A tyrosine on a strand near the target's C terminus lies within the site that this antibody Fv covers, along with an N-terminal helix. The target is a bacterial polymerase nucleotidyl transferase domain-containing protein. All structures and outcomes here come from computation, not from experiment.

Target sequence: MVDRIVRGFAPEQVILFGSYARGEADKDSDVDLLVVLPKIEGSRRQKCVDIRVALHAMGLAKDIVILTPEELAAEKTISGTIGRAVEREGRILYERTH

Starting Fv: VH: EVQLVQSGAEVKKPGSSVKVSCKASGGSFSIYNISWVRQAPGQGLEWMGVIDPSLGRTNYAQKFQGRVTITADESTSTAYMELSSLRSEDTAVYYCARSRGYLNGLYSWGQGTLVTVSS VL: NFMLTQPHSVSESPGKTVTISCTRSSGSIGGNFLQWYQQRPGSAPTTVIYEGSNRPSGVPDRFSGSIDSSSNSASLTISGLKTEDEADYYCQSADRKYNIQVFGGGTKLTVL

Predicted structure:
Amino acid sequence: MVDRIVRGFAPEQVILFGSYARGEADKDSDVDLLVVLPKIEGSRRQKCVDIRVALHAMGLAKDIVILTPEELAAEKTISGTIGRAVEREGRILYERTH
Amino acid sequence: EVQLVQSGAEVKKPGSSVKVSCKASGGSFSIYNISWVRQAPGQGLEWMGVIDPSLGRTNYAQKFQGRVTITADESTSTAYMELSSLRSEDTAVYYCARSRGYLNGLYSWGQGTLVTVSS
Amino acid sequence: NFMLTQPHSVSESPGKTVTISCTRSSGSIGGNFLQWYQQRPGSAPTTVIYEGSNRPSGVPDRFSGSIDSSSNSASLTISGLKTEDEADYYCQSADRKYNIQVFGGGTKLTVL
């Protein structure tokens, strides 16, 4: 799963959040992933679709969110955002080495 | 770059416990993971487990489940590995190492801590 | 659960090229999660290849890594062998369940 994201999209980070990150997941829980991309050119909707298609071919159900590093930093202090949820409970699965 | 400095060598009797420390300096301690890897004399590397210091979450290799406890103290930037019910087979050099995320490789290895278990 | 299989030992002369293999027993090798470590006698391991083919800063370009999906294996290639390359070499990969890290059994490289 993460291997496909890393190969296909060159993310800065892949971060698990939500019930799986909290250890509260059950068999019906979706996996929530934040894919931090260095930049998002063109349609954000299409980029999310491309990631979901790459993962759907593996037969996996995922909730995918994309942000840039700047957007993630801005969201960390704002209630109700994905950046805030990730700040509180996010688990880094992968971070690109520079 | 983060540097990892481990506690000194220990000699232990069978049935006792050992707690090895791994202090981080330079760079941020709590956003990256600390893994523990051991190496018995003349043997290969054996992964023991990992901690995410910011969340305090651990995962252990099945072989060590029930005997190993990995902890972290963010205020001192120090991770700990405790191995209980020691046997002579536990004689090894114990290393700590960092990874950026759970799926990333290990980097910034500590110098190693020799634990000798003998009667 | 998978195993990473390496040859027990390899040897070659200074100036020559050696290749050390690492074969995964089940599931895709997944090169983005495969590392190579060098361990000289009496020293801690150091990373020579990460994520299949990348060299950390300070690692000579005569070290290279590759992935062969058809044989489900990774290779570490060391060209222009020097006596200082005599060491143990370990491959390592993570399971997709991020709870498991696996080392290969290690390969002793002797430079004759």
């Amino acid at each position: 799963m993460v291997d496909r994201i890393v190969r296909g999209f060159a993310p800065e980070q892949v971060i698990l959040f939500g019930s799986y990150a909290r250890g509260e997941a059950d068999k019906d829980s979706d996996v929530d992933l934040l894919v931090v991309l260095p930049k998002i050119e063109g349609s954000r909707r299409q980029k999310c679709v491309d990631i979901r298609v790459a993962l759907h071919a593996m037969g996996l159900a995922k909730d995918i969110v994309i942000l840039t590093p700047e957007e993630l930093a801005a969201e960390k202090t704002i209630s109700g955002t994905i950046g805030r949820a990730v700040e509180r409970e996010g688990r880094i699965l992968y971070e690109r080495t520079h | 770059e983060v540097q990892l400095v481990q506690s000194g060598a220990e000699v232990k009797k069978p049935g006792s416990s050992v707690k090895v420390s791994c202090k981080a300096s330079g760079g941020s301690f709590s956003i990256y993971n600390i893994s523990w890897v051991r190496q018995a004399p003349g043997q290969g590397l054996e992964w023991m487990g990992v901690i995410d210091p910011s969340l305090g979450r651990t995962n252990y290799a099945q072989k060590f489940q029930g005997r190993v406890t990995i902890t972290a103290d963010e205020s001192t930037s120090t991770a700990y590995m405790e191995l209980s019910s020691l046997r002579s087979e536990d004689t090894a050099v114990y290393y700590c190492a960092r990874s950026r995320g759970y799926l990333n490789g290990l980097y910034s290895w500590g110098q190693g801590t020799l634990v000798t278990v003998s009667s | 659960n998978f195993m990473l299989t390496q040859p027990h030992s390899v040897s070659e002369s200074p100036g020559k090229t050696v290749t050390i293999s690492c074969t995964r027993s089940s599931g895709s090798i997944g090169g983005n999660f495969l590392q190579w470590y060098q361990q000289r006698p009496g020293s801690a391991p150091t990373t020579v290849i990460y994520e299949g083919s990348n060299r950390p800063s300070g690692v000579p370009d005569r070290f290279s890594g590759s992935i062969d999906s058809s044989s489900n294996s990774a290779s570490l290639t060391i060209s222009g062998l020097k006596t200082e390359d005599e060491a143990d070499y370990y491959c390592q990969s993570a399971d997709r369940k991020y709870n498991i890290q696996v080392f290969g059994g290690g390969t002793k490289l002797t430079v004759l």

HC and LC mark the binder's heavy and light chains, each numbered sequentially. Every variant is compared with the parent sequence, the best design up to that point.

Were the binder to carry LC R96W, how would it fare against the target? Likely better than the starting sequence. The CDR-L3 arginine only grazes target M1, whereas tryptophan settles against target M1, L16, Y20, V31 and L93. This largely nonpolar patch probably suits a broad ring better than a charge. The mutation is kept.

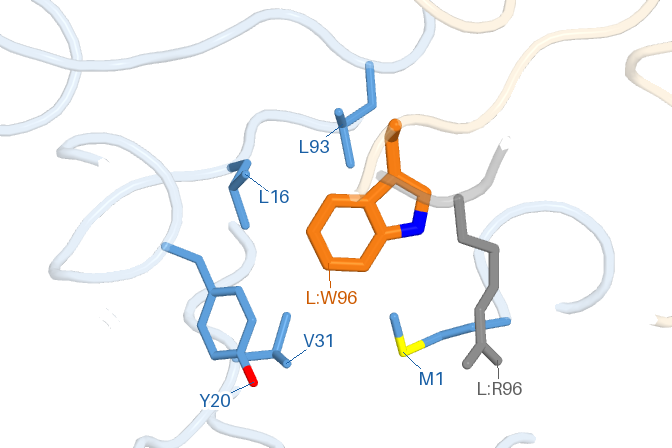
LC R96W, with the old binder overlaid on the new pose, the old side chain gray, the new one orange, and target M1, L16, Y20, V31 and L93 blue. The close-ups each come from a single predicted structure, whose polar contacts are dashed; the text follows the consensus of the predictions, so the two can differ.

Is this binder improved by HC N33L? It appears so in the prediction. Neither residue at this CDR-H1 position makes steady contact with the target, and neighbouring HC Y32 loses its hydrogen bond to target E95, so the contacts do not explain the gain. The mutation joins the parent sequence.

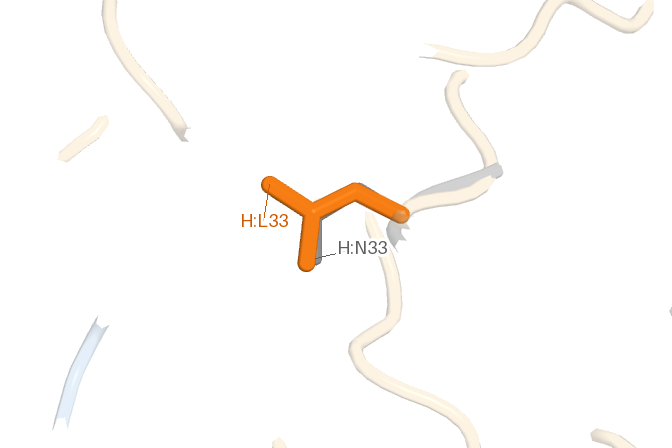
HC N33L, with no target residue near enough to draw.

How does HC Y102W affect recognition of the target? Predicted recognition suffers. Both CDR-H3 residues form backbone hydrogen bonds with target I92 and L93, but tryptophan gives up tyrosine's packing against target R91. That loss may outweigh the contacts gained elsewhere, including a hydrogen bond from LC N99 to the same arginine. Tyrosine stays.

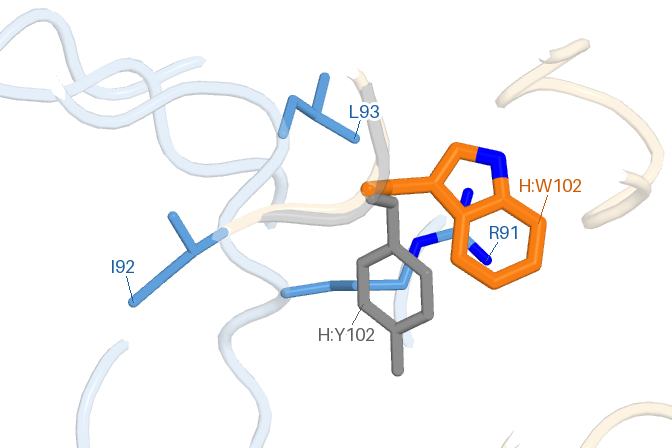
HC Y102W beside target R91, I92 and L93.

Is LC N32P expected to increase affinity? No; little change is expected. The CDR-L1 asparagine hydrogen-bonds to target D3. Proline loses those bonds but rests against D3, V6 and R7 on the target helix, apparently an even trade. The parent sequence stands.

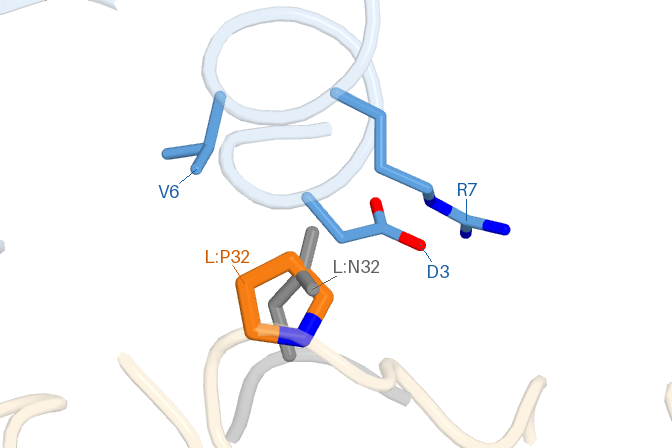
LC N32P with target D3, V6 and R7.

Is HC G101A likely to make the binder stickier? No, it is predicted to be far less sticky. The CDR-H3 glycine just brushes target I92, L93 and Y94. Alanine presses against I92 and Y94, while HC Y102 loses its backbone hydrogen bond with target L93. Even a methyl group seems to disturb the close pairing of loop and strand, so glycine remains.

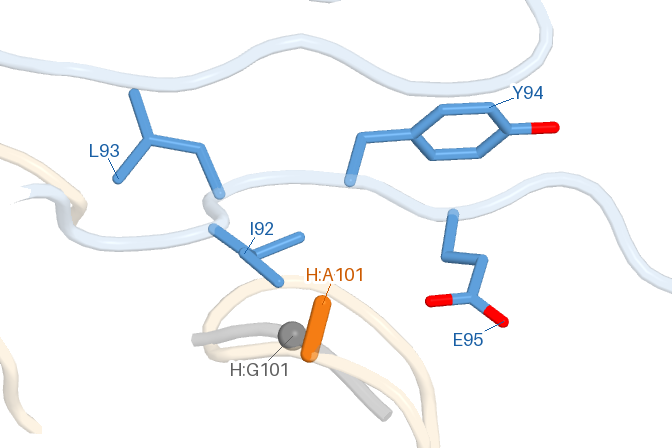
HC G101A alongside target I92, L93, Y94 and E95.

Were the binder to carry HC R100L, how would it compare with the parent sequence? Likely far worse. The CDR-H3 arginine lies against target E95 and forms a salt bridge that leucine cannot make. The variant cannot be placed reliably on the target, so blaming the missing charge pair is an inference. Arginine is retained.

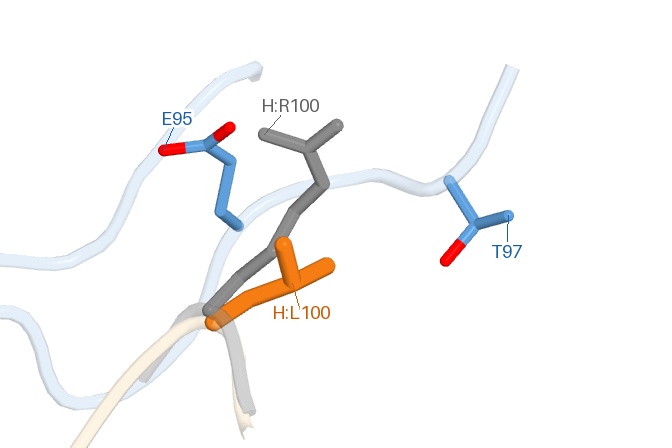
HC R100L overlaid on the parent's pose, with target E95 and T97.

Is this binder improved by LC N32F? It appears not; predicted binding is about the same. Like proline, phenylalanine exchanges the hydrogen bonds to target D3 for packing along target D3, V6 and R7. The larger surface brings no evident advantage, and the mutation is set aside.

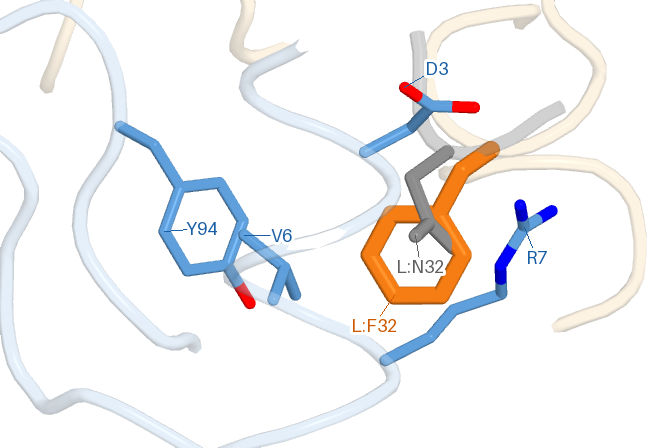
LC N32F with target D3, V6, R7 and Y94.

What does LC F33Y do to recognition of the target? Recognition worsens in the model. The CDR-L1 phenylalanine contacts target V2, D3 and Y94. Tyrosine still touches V2 and D3 and adds hydrogen bonds to their backbone, but loses Y94. Accommodating the hydroxyl may draw the ring away from a useful aromatic partner. Phenylalanine stays.

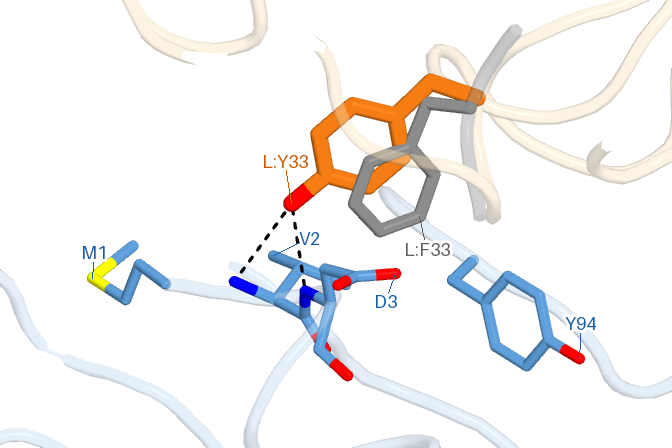
LC F33Y among target M1, V2, D3 and Y94.

Is HC N104S expected to raise affinity? No; a large decrease is expected. This CDR-H3 asparagine leans on target Y94 and hydrogen-bonds to the backbone of target E95. Serine may be too short to do both, though there is no trustworthy pose of the variant to confirm it. The parent sequence is unchanged.

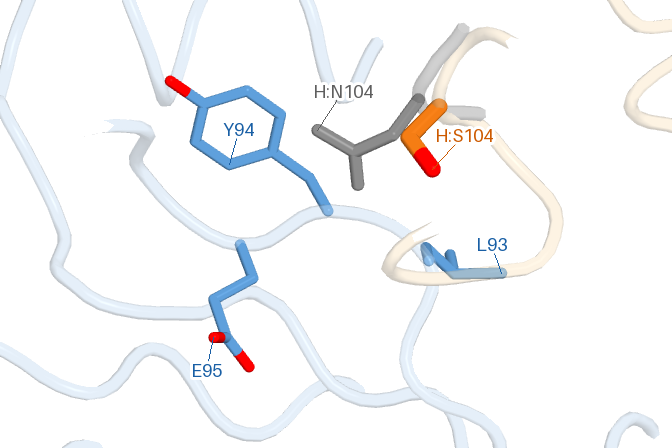
HC N104S overlaid on the parent's pose, with target L93, Y94 and E95.

Is LC G31Y likely to make the binder stickier? No, its predicted grip is essentially unchanged. The CDR-L1 glycine scarcely reaches target D3, while tyrosine bonds to D3 through its backbone and lies against target R7. Meanwhile LC N32 shifts its packing from target D3 to V6. The rearrangement seems to offer no net benefit and is not adopted.

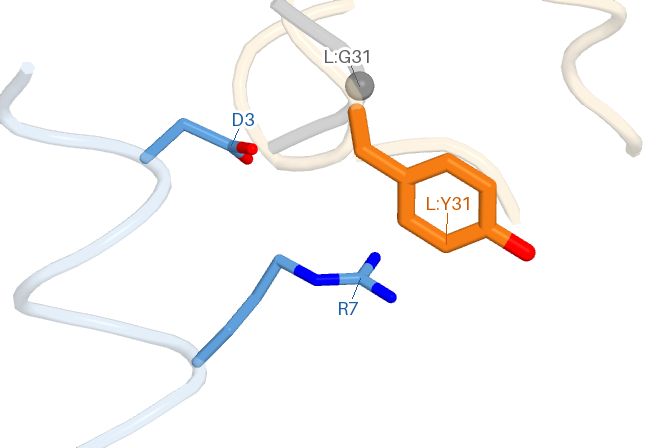
LC G31Y next to target D3 and R7.

Were the binder to carry HC L103I, how would it fare? Likely worse than the parent sequence. This CDR-H3 position keeps its contact with target V2 and its backbone bond with target L93, but its packing moves from L93 to Y94. LC W96 also loses target Y20, and LC N32 loses its bond to the backbone of target D3. Branching nearer the backbone probably unsettles the surrounding fit, so leucine remains.

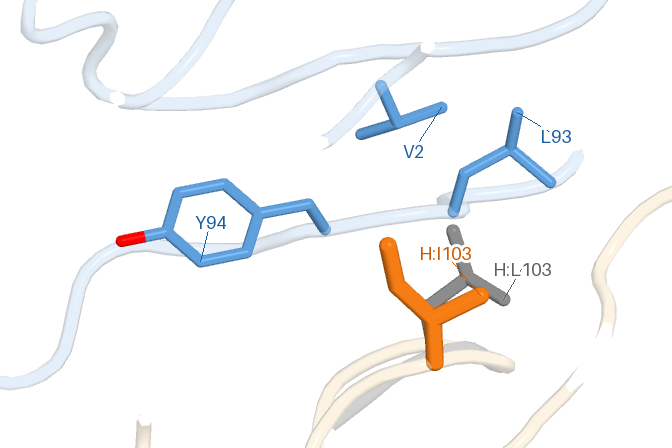
HC L103I with target V2, L93 and Y94.

Is this binder improved by LC N99L? The prediction suggests so. The CDR-L3 asparagine only skims target R91 and L93. Leucine packs against R91, and HC Y102 gains a hydrogen bond to that arginine, although LC W96 loses contact with target L16 and L93. Arginine has a long nonpolar stem, and leucine may steady it for other partners. The mutation is carried forward.

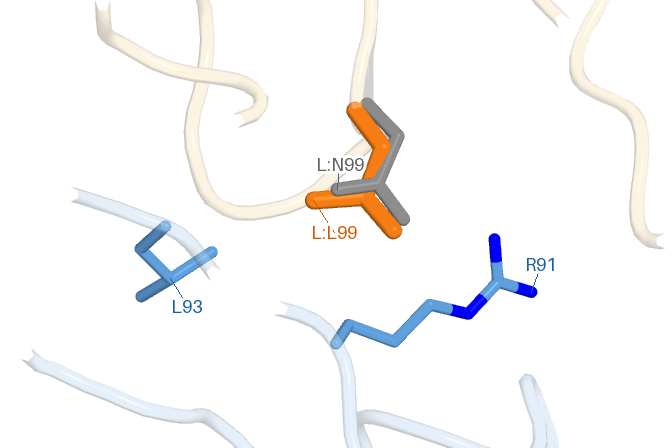
LC N99L beside target R91 and L93.

How does LC L99E change recognition of the target? Recognition is predicted to suffer. Glutamate keeps the packing against target R91 and adds a salt bridge, and LC W96 regains target L16 and L93. However, HC N59 and HC Y102 lose their hydrogen bonds to R91, and HC R57 loses its bond to the backbone of target E89. The charge pair seems to displace a more valuable network. Leucine stays.

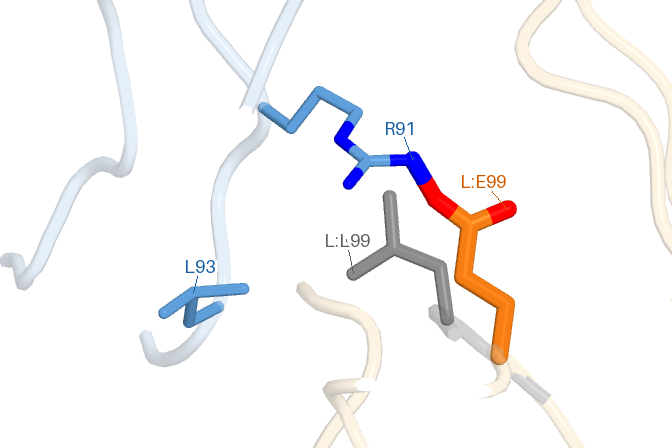
LC L99E beside target R91 and L93.

Is HC N104L expected to increase affinity? No; a steep drop is expected. Leucine contacts target Y94 and E95 but lacks asparagine's hydrogen bond to the E95 backbone, and HC Y102 loses its backbone bond with target L93. Together with the serine variant, this suggests that both the reach and the polarity of the amide matter. Asparagine is retained.

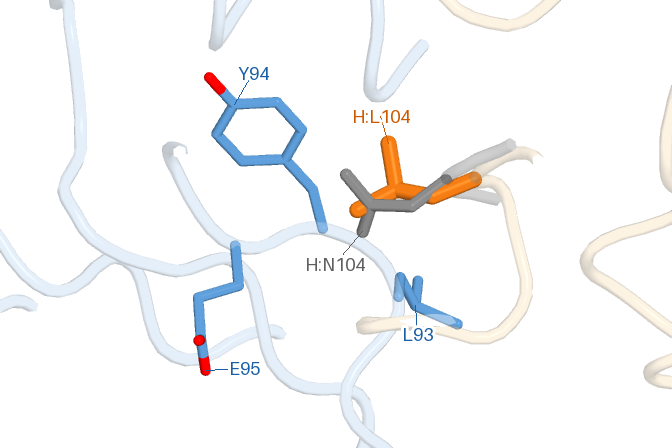
HC N104L with target L93, Y94 and E95.

Is LC N32Y likely to make the binder stickier? No, modelled binding stays about level. Tyrosine keeps the hydrogen bond from its own backbone to target D3, drops asparagine's other bonds, and spreads over target D3, V6 and R7. Packing again appears to substitute for polar contacts, and the parent sequence stands.

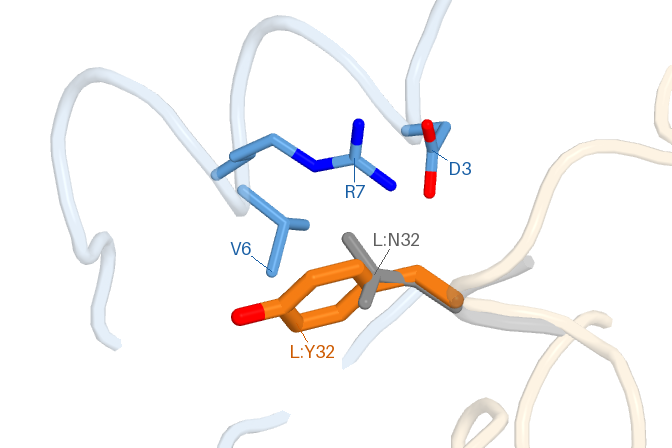
LC N32Y with target D3, V6 and R7.

Were the binder to carry HC G101E, how would it compare? Likely far worse. Glycine lightly touches target I92 and L93, and the glutamate variant yields no dependable pose. Since alanine also fares badly, lack of room is a plausible cause, perhaps compounded by burying a charge. Glycine is kept.

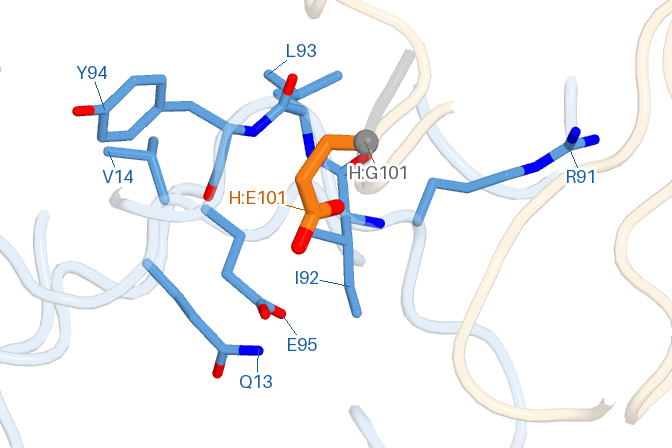
HC G101E overlaid on the parent's pose, with target Q13, V14 and R91 through E95.

The best design overall combines HC N33L with LC R96W/N99L. It ranks far above the starting sequence, and its interface is predicted with confidence.

Its sequence: VH: EVQLVQSGAEVKKPGSSVKVSCKASGGSFSIYLISWVRQAPGQGLEWMGVIDPSLGRTNYAQKFQGRVTITADESTSTAYMELSSLRSEDTAVYYCARSRGYLNGLYSWGQGTLVTVSS VL: NFMLTQPHSVSESPGKTVTISCTRSSGSIGGNFLQWYQQRPGSAPTTVIYEGSNRPSGVPDRFSGSIDSSSNSASLTISGLKTEDEADYYCQSADWKYLIQVFGGGTKLTVL

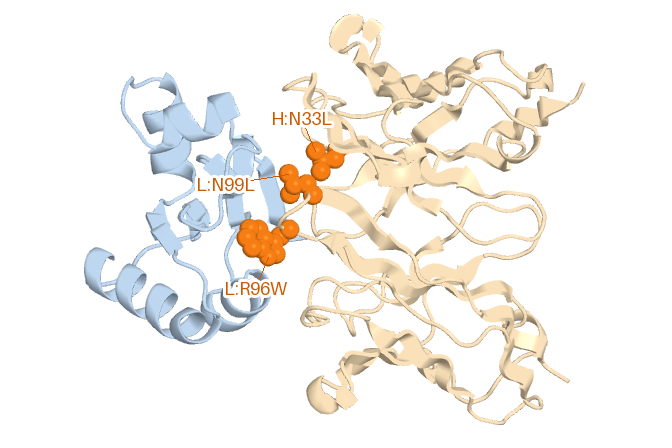
The whole final complex, with the target pale blue, the binder pale orange and the side chains that differ from the start as orange spheres.

The predictions favor a binder whose CDR-H3 pairs closely with the target strand from R91 to E95. That means arginine at HC 100 to meet target E95, glycine at HC 101 for clearance, tyrosine at HC 102 against target R91, leucine at HC 103 against target V2 and L93, and asparagine at HC 104 to bond to the target backbone. Leucine is also preferred at HC 33, for reasons the contacts leave open.

On the light chain, they favor a large aromatic at LC 96 for the patch around target M1, Y20 and V31, a nonpolar leucine at LC 99 beside target R91, and phenylalanine at LC 33 reaching target Y94. LC 31 and LC 32 tolerate the substitutions tried but gain nothing from them. The changes to avoid are, above all, a side chain at HC 101 and the loss of the HC 100 charge or HC 104 amide. Smaller predicted costs come with the seemingly conservative HC Y102W, HC L103I and LC F33Y, and with a salt bridge to target R91 that costs it its other partners.